# Shaping a minibinder against a DUF488 protein

The target is a DUF488 domain-containing protein from the bacterial order Hyphomicrobiales, or possibly just one domain of that protein.

Target sequence: MAKRESSMYTLNTIGYEGTDIDTFVASLKSAGVSAIADVRAVAISRKPGFSKTRLRDRLENEGIKYLHFIDLGDPKPGRQAAREGRFAAFRAIYNEHLSTDAATNALDELQQFAHNNDVCLLCFERDPENCHRSIVADVLQERLDMRVEHLLSGGGVAVDVGIRDERSGSNPCQSSPSA

The starting binder has 74 residues, with three helices and a short C-terminal tail.

Starting sequence: MRRLTEAEFTEVVSLFIEHALAARVGGSDEEILRAFRRIVRRERRRLRREGIGLRSNRAMVARHLEIREAVDRN

Computed backbone of the complex, before any changes:
Amino acid sequence: MAKRESSMYTLNTIGYEGTDIDTFVASLKSAGVSAIADVRAVAISRKPGFSKTRLRDRLENEGIKYLHFIDLGDPKPGRQAAREGRFAAFRAIYNEHLSTDAATNALDELQQFAHNNDVCLLCFERDPENCHRSIVADVLQERLDMRVEHLLSGGGVAVDVGIRDERSGSNPCQSSPSA
Amino acid sequence: MRRLTEAEFTEVVSLFIEHALAARVGGSDEEILRAFRRIVRRERRRLRREGIGLRSNRAMVARHLEIREAVDRN
Repeated sequence: MAKRESSMYTLNTIGYEGTDIDTFVASLKSAGVSAIADVRAVAISRKPGFSKTRLRDRLENEGIKYLHFIDLGDPKPGRQAAREGRFAAFRAIYNEHLSTDAATNALDELQQFAHNNDVCLLCFERDPENCHRSIVADVLQERLDMRVEHLLSGGGVAVDVGIRDERSGSNPCQSSPSA
Repeated sequence: MRRLTEAEFTEVVSLFIEHALAARVGGSDEEILRAFRRIVRRERRRLRREGIGLRSNRAMVARHLEIREAVDRN
């Protein structure tokens, strides 16, 4: 059985900080993502649409598969280190977590998921350098010889929303993103 | 009566938090916890009829608060 020799497969990653669900889904579709691998330790958000059940339902309605890899989540000490700007400590903590049986099994499962789908890794942070998803992406890139693309779901909706119809004098709605 | 594993317990509490957040959009922590307790009471009765035992109210609330600490820091 011939192995594919091209590293034309792309592993995407995305964070939902600073965006909304409609912009987020549009970014996924534009990038050709067919599946989300949610790598949050806590898949709950005050931001509408981003808690696990709501997100899965929305993505599946758009034809995008969803799986939650809770054992690839950043453990509490790692999340705390990253919030405090201690990124070397964060990376050391997360790499130690990846050596556990639970995380090893989850990485094997994620590898199979990424082999069969156009996967995008999901966590909160906009900047992949501040998030464990970049470490997971590096592992998969090495294992599967994939190209990694860090998508930005940036506030394009806020820029675009008021432009389409200049004839209508409607007041903008307030929104408060949270996570 | 079947009892939940640790993984199932976390998932059930997380699901109830999702519903409590949806029921009290923009709600205070106290309002969300009250909604969570109401969901626990309703679902305990329903799941008992299906042969599934939730943990004590105290354990359910303690796990809620632990999970919410992570949510509030994101």

The site centres on a target loop carrying Val42, Ile44, Ser45 and Arg46. Nearby are Ser51 and a helix bearing Lys52, Thr53 and Arg54, while another helix supplies Lys76, Arg79 and Arg83. Each variant is compared with the parent sequence, meaning the best design so far. However believable they look, all structures and binding effects here are computed, not measured.

## Helix 1 and the binder's C-terminal end

What does S14Y do, where the binder's Ser14 in helix 1 rests against the target's Ile44? The variant underperforms in silico. The model cannot place it with confidence, so it is only a guess that a tyrosine ring needs more room than serine leaves.

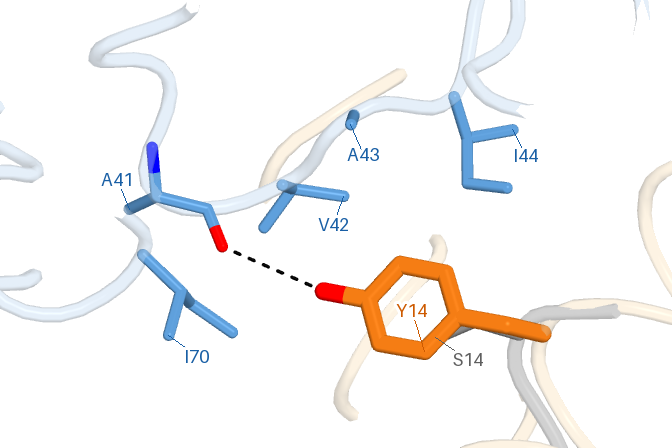
S14Y near the target's Val42 and Ile44, with the old side chain gray, the new one orange and target residues blue, as in all close-ups. In every panel, a dashed line is a polar contact in that particular model; the text follows the consensus of the predictions, so the two can differ.

How do E18V, R68E and A70F fare together? The binder's Glu18 packs against the target's Ser51 and Thr53, hydrogen bonding to the latter's side chain and backbone. In helix 3, binder Arg68 lies near the like-charged target Arg46, and Ala70 touches target Val42. Predicted affinity falls, and no reliable pose emerges. Valine cannot make glutamate's hydrogen bonds, but any of the three mutations could be responsible.

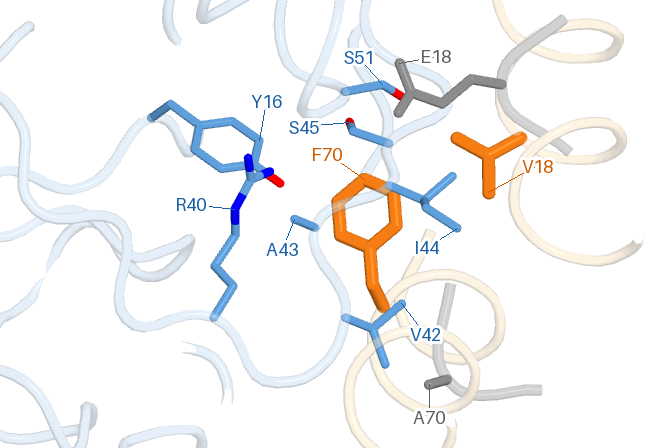
A70F and E18V laid onto the parent's pose, near target Val42, Ile44 and Ser51.

What about E18Q, D72N and N74Y? Besides Glu18, these alter the binder's tail, where Asp72 forms a salt bridge with target Arg46 and Asn74 makes a backbone hydrogen bond to target Ala179. The combination is expected to reduce affinity. Its placement is uncertain, though neutralizing two acids opposite a basic surface is a plausible cost.

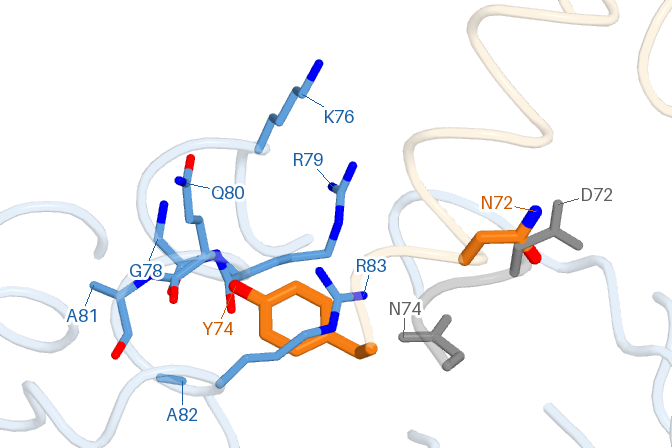
N74Y and D72N laid onto the parent's pose, near target Lys76, Arg79 and Arg83.

Suppose the mutations are E18D, L21V and D72W? The binder's Leu21 only grazes target residues Ile44 to Arg46, while Glu18 and Asp72 hold the polar contacts just described. This variant is less likely to bind, by the model, and has no dependable pose. Aspartate may fall short of target Thr53, and tryptophan cannot form a salt bridge, but their effects cannot be separated.

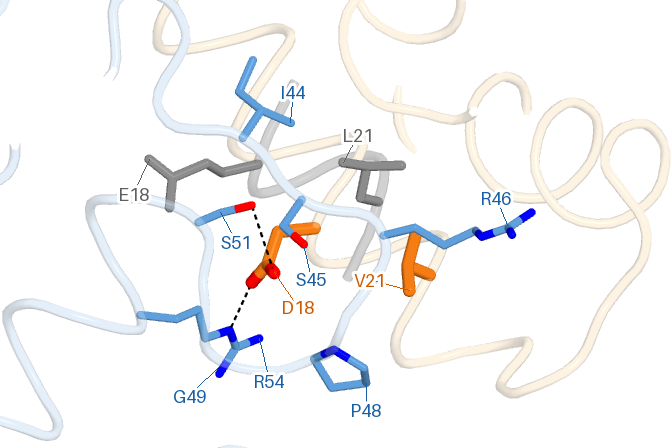
E18D and L21V beside target Ile44, Arg46, Ser51 and Arg54.

## Helix 3 and its surroundings

Does E69L help or hurt, given that the binder's Glu69 forms a salt bridge with target Lys76? It is predicted to be damaging. The binding geometry is unresolved, but leucine has no charge to offer the lysine, which may explain the loss.

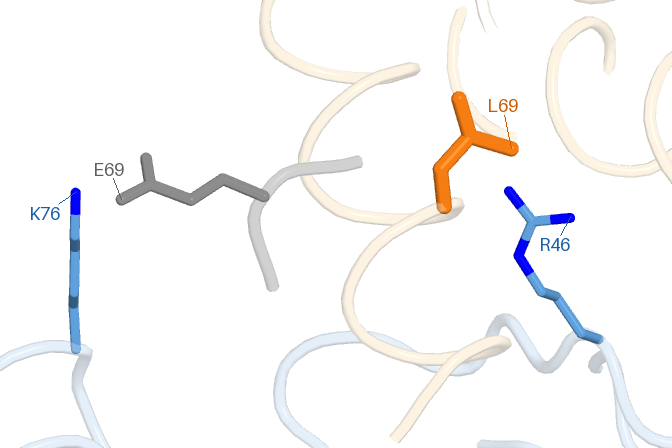
E69L laid onto the parent's pose, with target Arg46 and Lys76.

And E69R, which gives the same partner of target Lys76 a long, basic side chain? Predicted affinity drops, again without a trustworthy pose. Arginine would both forfeit the salt bridge and bring positive charge toward the lysine.

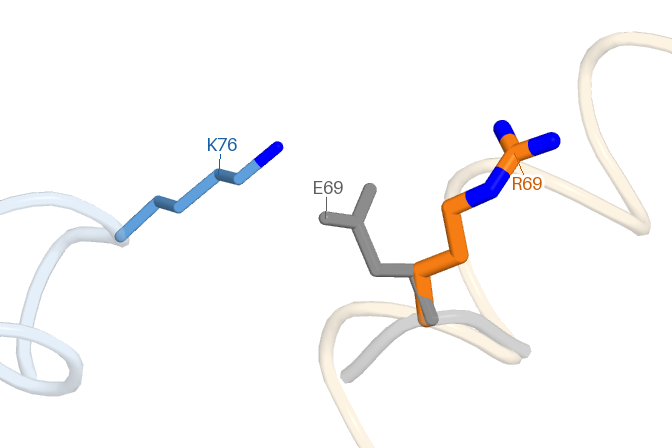
E69R laid onto the parent's pose, with target Lys76.

What happens with E11Y, A22K and A70F? In helix 1, the binder's Glu11 and Ala22 just brush target Lys52 and Arg54, respectively, and Ala70 sits on target Val42. The trio underperforms in silico and is not docked convincingly. Both helix 1 mutations make the binder more positive near basic target residues, and phenylalanine adds bulk, so there are several suspects.

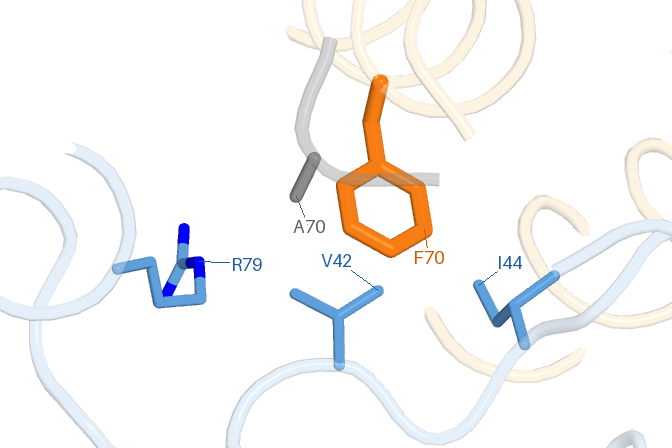
A70F laid onto the parent's pose, among target Val42, Ile44 and Arg79.

How does I67E fare, where the binder's Ile67 lightly touches target Val42 and Ile44? The model rates binding as less likely and settles on no clear arrangement. A carboxylate may be a poor neighbour for those two hydrophobic side chains, even on a largely basic site.

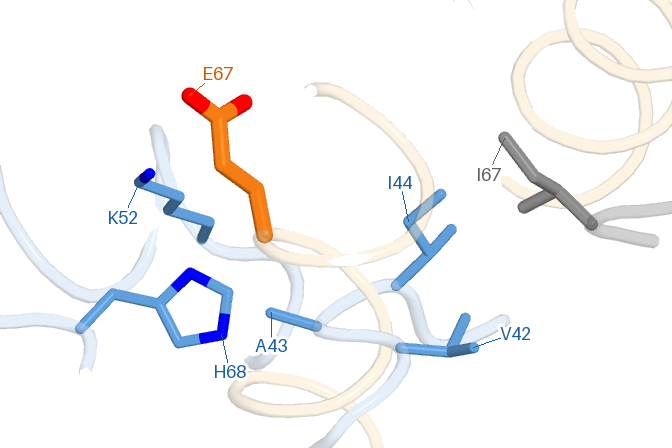
I67E laid onto the parent's pose, near target Val42, Ile44 and Lys52.

Does L65A matter, when the binder's Leu65 has no consistent contact with the target? It is expected to reduce affinity, and the pose is uncertain. Interface contacts do not explain this, although the leucine might support the binder's own fold.

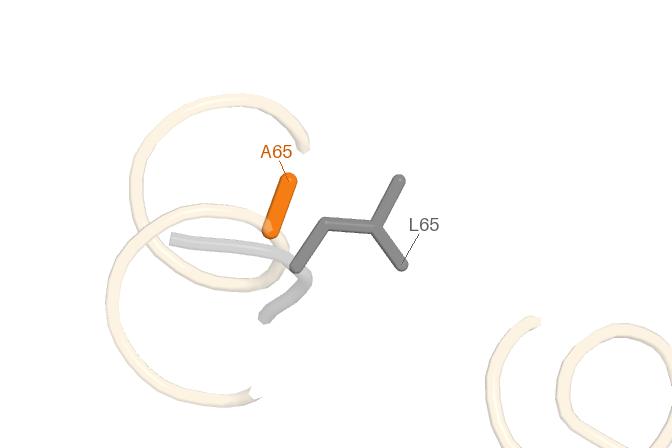
L65A, with no target residue close enough to draw.

What does N74M do at the binder's last residue, which packs on target Ala179 and hydrogen bonds to it backbone to backbone? Predicted affinity falls, and the complex is poorly defined. Methionine could in principle make the same backbone bond, so the cause is unclear.

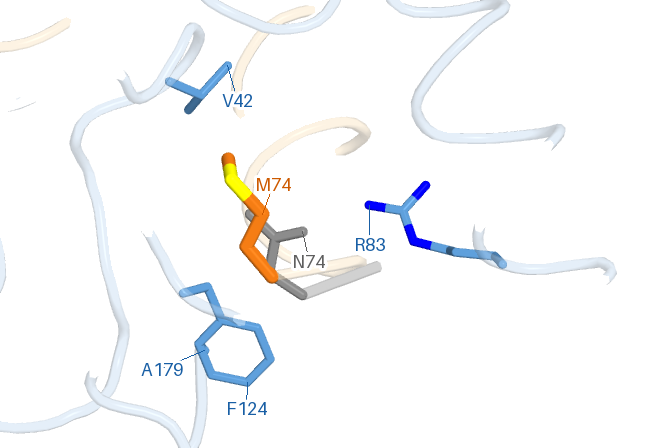
N74M laid onto the parent's pose, with target Val42, Arg83, Phe124 and Ala179.

What if E69Y puts an aromatic ring in place of the binder glutamate paired with target Lys76? This is predicted to be damaging, with no firm placement. Leucine, arginine and tyrosine differ widely but all lack the negative charge, which suggests that the starting design relies on that salt bridge.

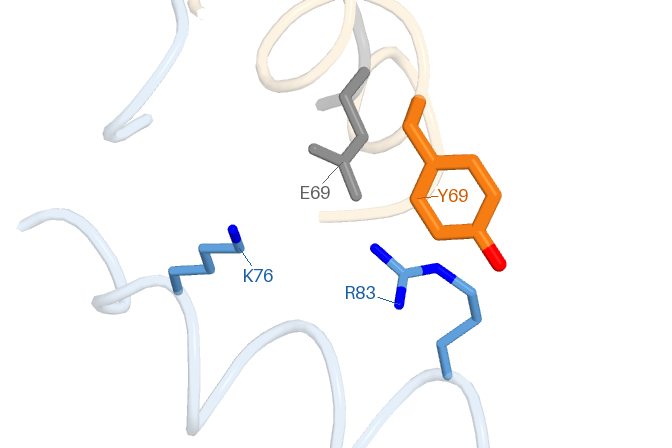
E69Y with target Lys76 and Arg83.

## Around the target's Arg46 and Arg83

How do I32V, A70G and R73N work as a set? The binder's Ile32 in helix 2 skims target Arg46, Ala70 packs on target Val42, and Arg73 lies against the like-charged target Arg83. The variant outperforms its parent in silico by a wide margin and becomes the new parent sequence.

The binder shifts its pose, and the three new residues touch the target only lightly. Binder Leu21 now packs on target Arg46 and Val71 on target Ser45, while Asp72 trades its salt bridge with Arg46 for a hydrogen bond to target Tyr16. Relief of charge repulsion and the extra room and flexibility of glycine may let the tail settle, but no single mutation can be credited.

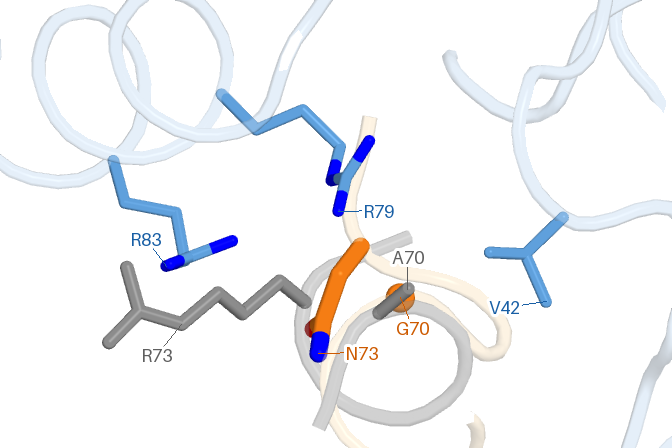
R73N and A70G, with the old binder laid onto the new pose, near target Val42, Arg79 and Arg83.

What does R68M do on its own, with the binder's Arg68 still close to target Arg46? Predicted affinity rises sharply, and the mutation is carried forward. Met68 makes only glancing contact with Arg46, while binder Asn73 picks up packing on target Arg79. The likely benefit is removal of repulsion between the arginines. R68E also removed that positive charge, but two accompanying mutations and a different parent obscure its effect.

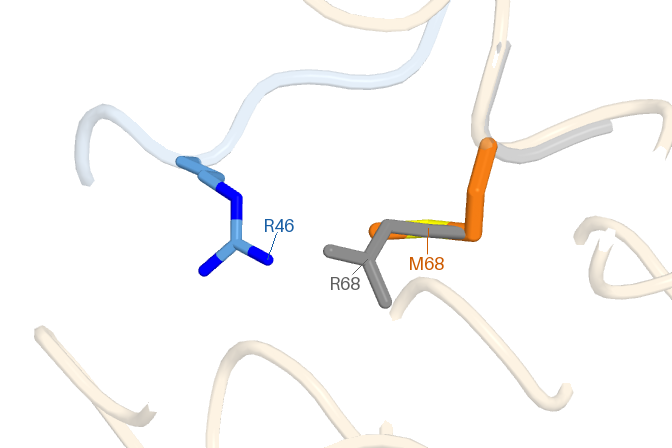
R68M beside target Arg46.

## Helix 1 and the target's Ser51 to Arg54

Do T5N and H19D change anything, when neither Thr5 nor His19 of the binder keeps up a contact with the target? The pair is expected to enhance affinity, and both join the parent sequence. Binder Asp19 forms a salt bridge with target Arg54, and Glu18 gains one too, although Asn73 loses its packing on target Arg79. Asn5 stays clear of the target, so H19D is the likelier cause, but it is not tested alone.

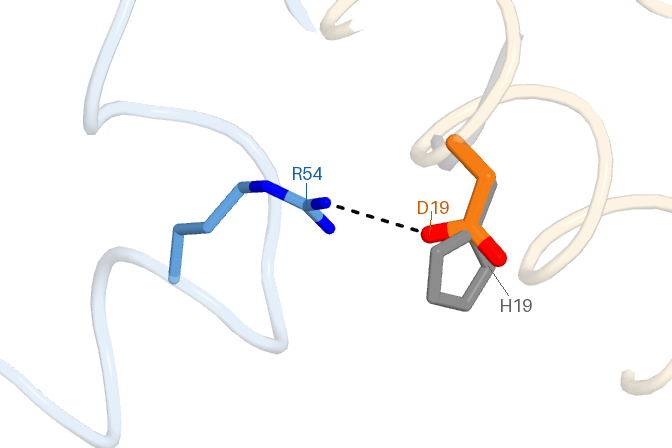
H19D beside target Arg54.

What follows from E18K, now that the binder's Glu18 pairs with target Arg54 as well as contacting Ser51 and Thr53? The variant is far less likely to bind, by the model. Lys18 packs on target Ile44 and Ser51, but the hydrogen bonds to Thr53 vanish, as do the salt bridges from binder positions 18 and 19 to Arg54. Reversing one charge appears to undo the whole polar cluster.

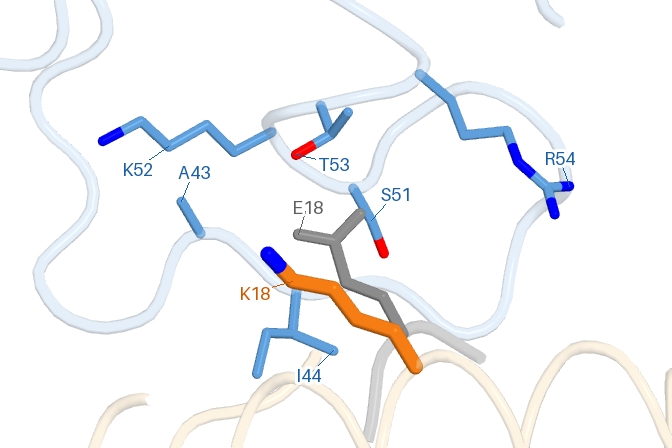
E18K among target Ile44, Ser51, Thr53 and Arg54.

How about S14A, E18Q and N74H? Binder Ser14 now only brushes target Ile44, Glu18 holds Thr53 and Arg54, and Asn74 lies loosely near target Arg79, Glu125 and Cys131, among others. Together they underperform in silico.

Ala14 remains a light contact. His74 hydrogen bonds to the target's Asp74 and Asn130 backbone and packs against neighbours including Phe90. Gln18 keeps a hydrogen bond to target Thr53 but loses the one to its backbone, and neither it nor Asp19 forms a salt bridge with Arg54. Those losses may outweigh whatever the histidine adds.

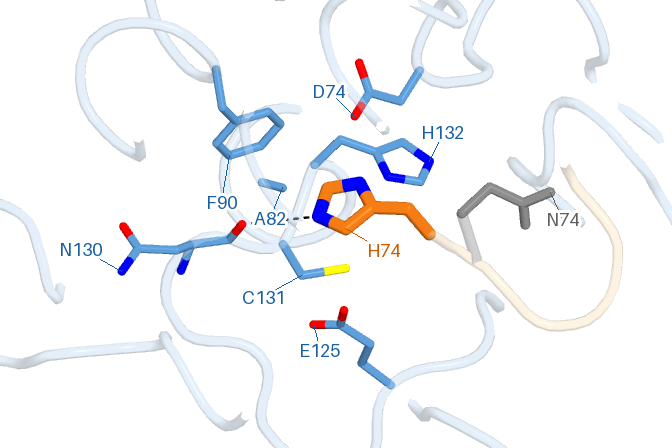
N74H among target Asp74, Phe90, Glu125 and Asn130.

## Helix 2, the tail and the end of helix 1

What do D29W and G70W do? The binder's Asp29 forms a salt bridge with target Arg46, and Gly70 is in faint contact with target Val42 and Arg79. The pair is predicted to be severely damaging.

Trp70 packs on both those neighbours, but Trp29 hardly reaches Arg46, and the pose shifts. Binder Asp72 returns to Arg46 and lets go of target Tyr16, while Val25 and Val71 lose their packing on target Pro48 and Ser45, respectively. The lost acid, the added bulk or both could be displacing the binder.

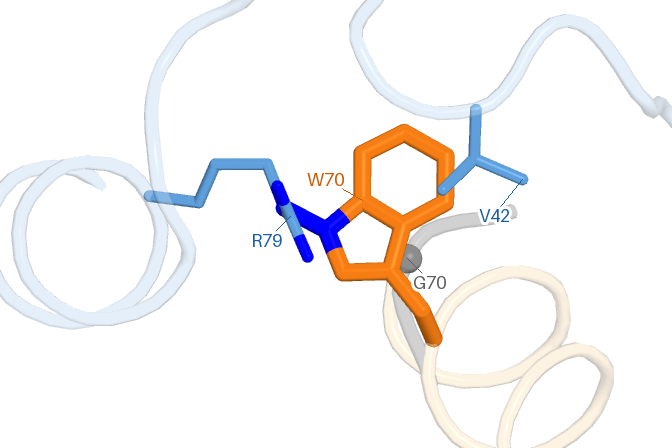
G70W beside target Val42 and Arg79.

What comes of A22P with N74H, where binder Ala22 grazes target Arg54 and Asn74 sits loosely near target Glu125 and Cys131? Predicted affinity falls. His74 again nestles against the target's Asp74, Phe90 and Asn130, and binder Asn73 gains a hydrogen bond to target Arg83. However, Pro22 has no lasting target contact, and Glu18 loses its salt bridge to Arg54. Proline may distort helix 1, though a cost from histidine cannot be excluded.

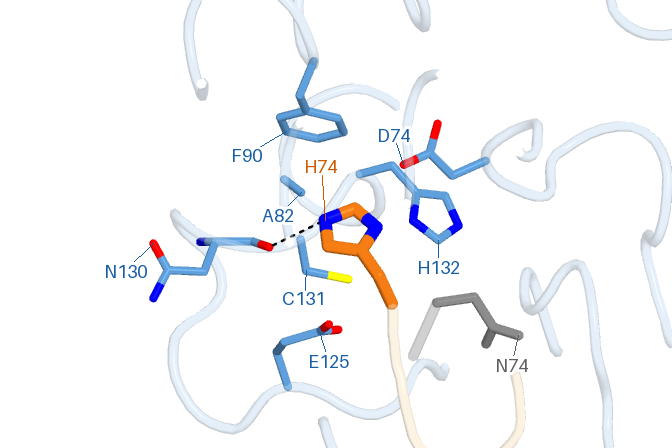
N74H with target Asp74, Phe90, Glu125 and Cys131.

## The interface as a whole

The best design carries T5N, H19D, I32V, R68M, A70G and R73N. It far outperforms the starting sequence in silico, and its interface is predicted with confidence.

Final sequence: MRRLNEAEFTEVVSLFIEDALAARVGGSDEEVLRAFRRIVRRERRRLRREGIGLRSNRAMVARHLEIMEGVDNN

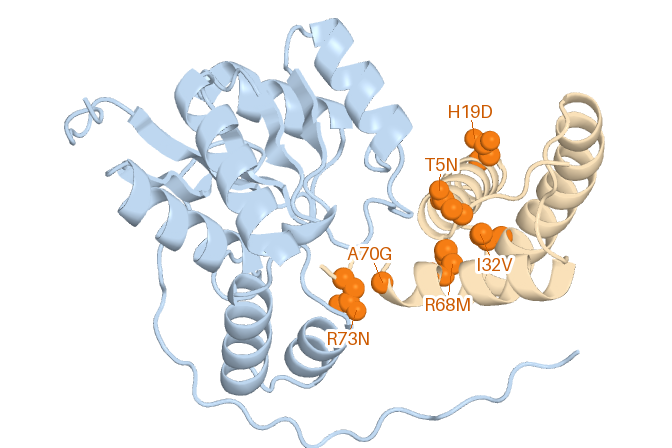
The final complex, with the target pale blue, the binder pale orange and side chains that differ from the start as orange spheres.

The predictions favor a binder that meets this basic site with well-placed acids. Binder Glu18 hydrogen bonds to target Thr53 and shares Arg54 with Asp19. Target Arg46 is held by a salt bridge from Asp29 and a hydrogen bond from the Gly27 backbone. Binder Asp72 hydrogen bonds to target Tyr16, Ser45 and the Arg46 backbone, and packs on Phe124. Glu69 appears useful in the starting pose, though its salt bridge is not among the final contacts.

Aliphatic side chains cover the target's central loop, with binder Ile17 and Val71 on Ile44, Leu21 on Arg46 and Val25 on Pro48. Near the target's arginines, the model prefers neutral residues to basic ones, clearly so at binder position 68 and possibly at 73. Position 70 seems best kept small, although it is never changed alone.

The predictions argue against positive charge at binder positions 18, 68 and 69, against giving up the interface acids, and more tentatively against large rings at 14 and 70 or proline at 22. They also caution against chasing new contacts when the same variant disturbs the network around the target's Arg46 and Arg54.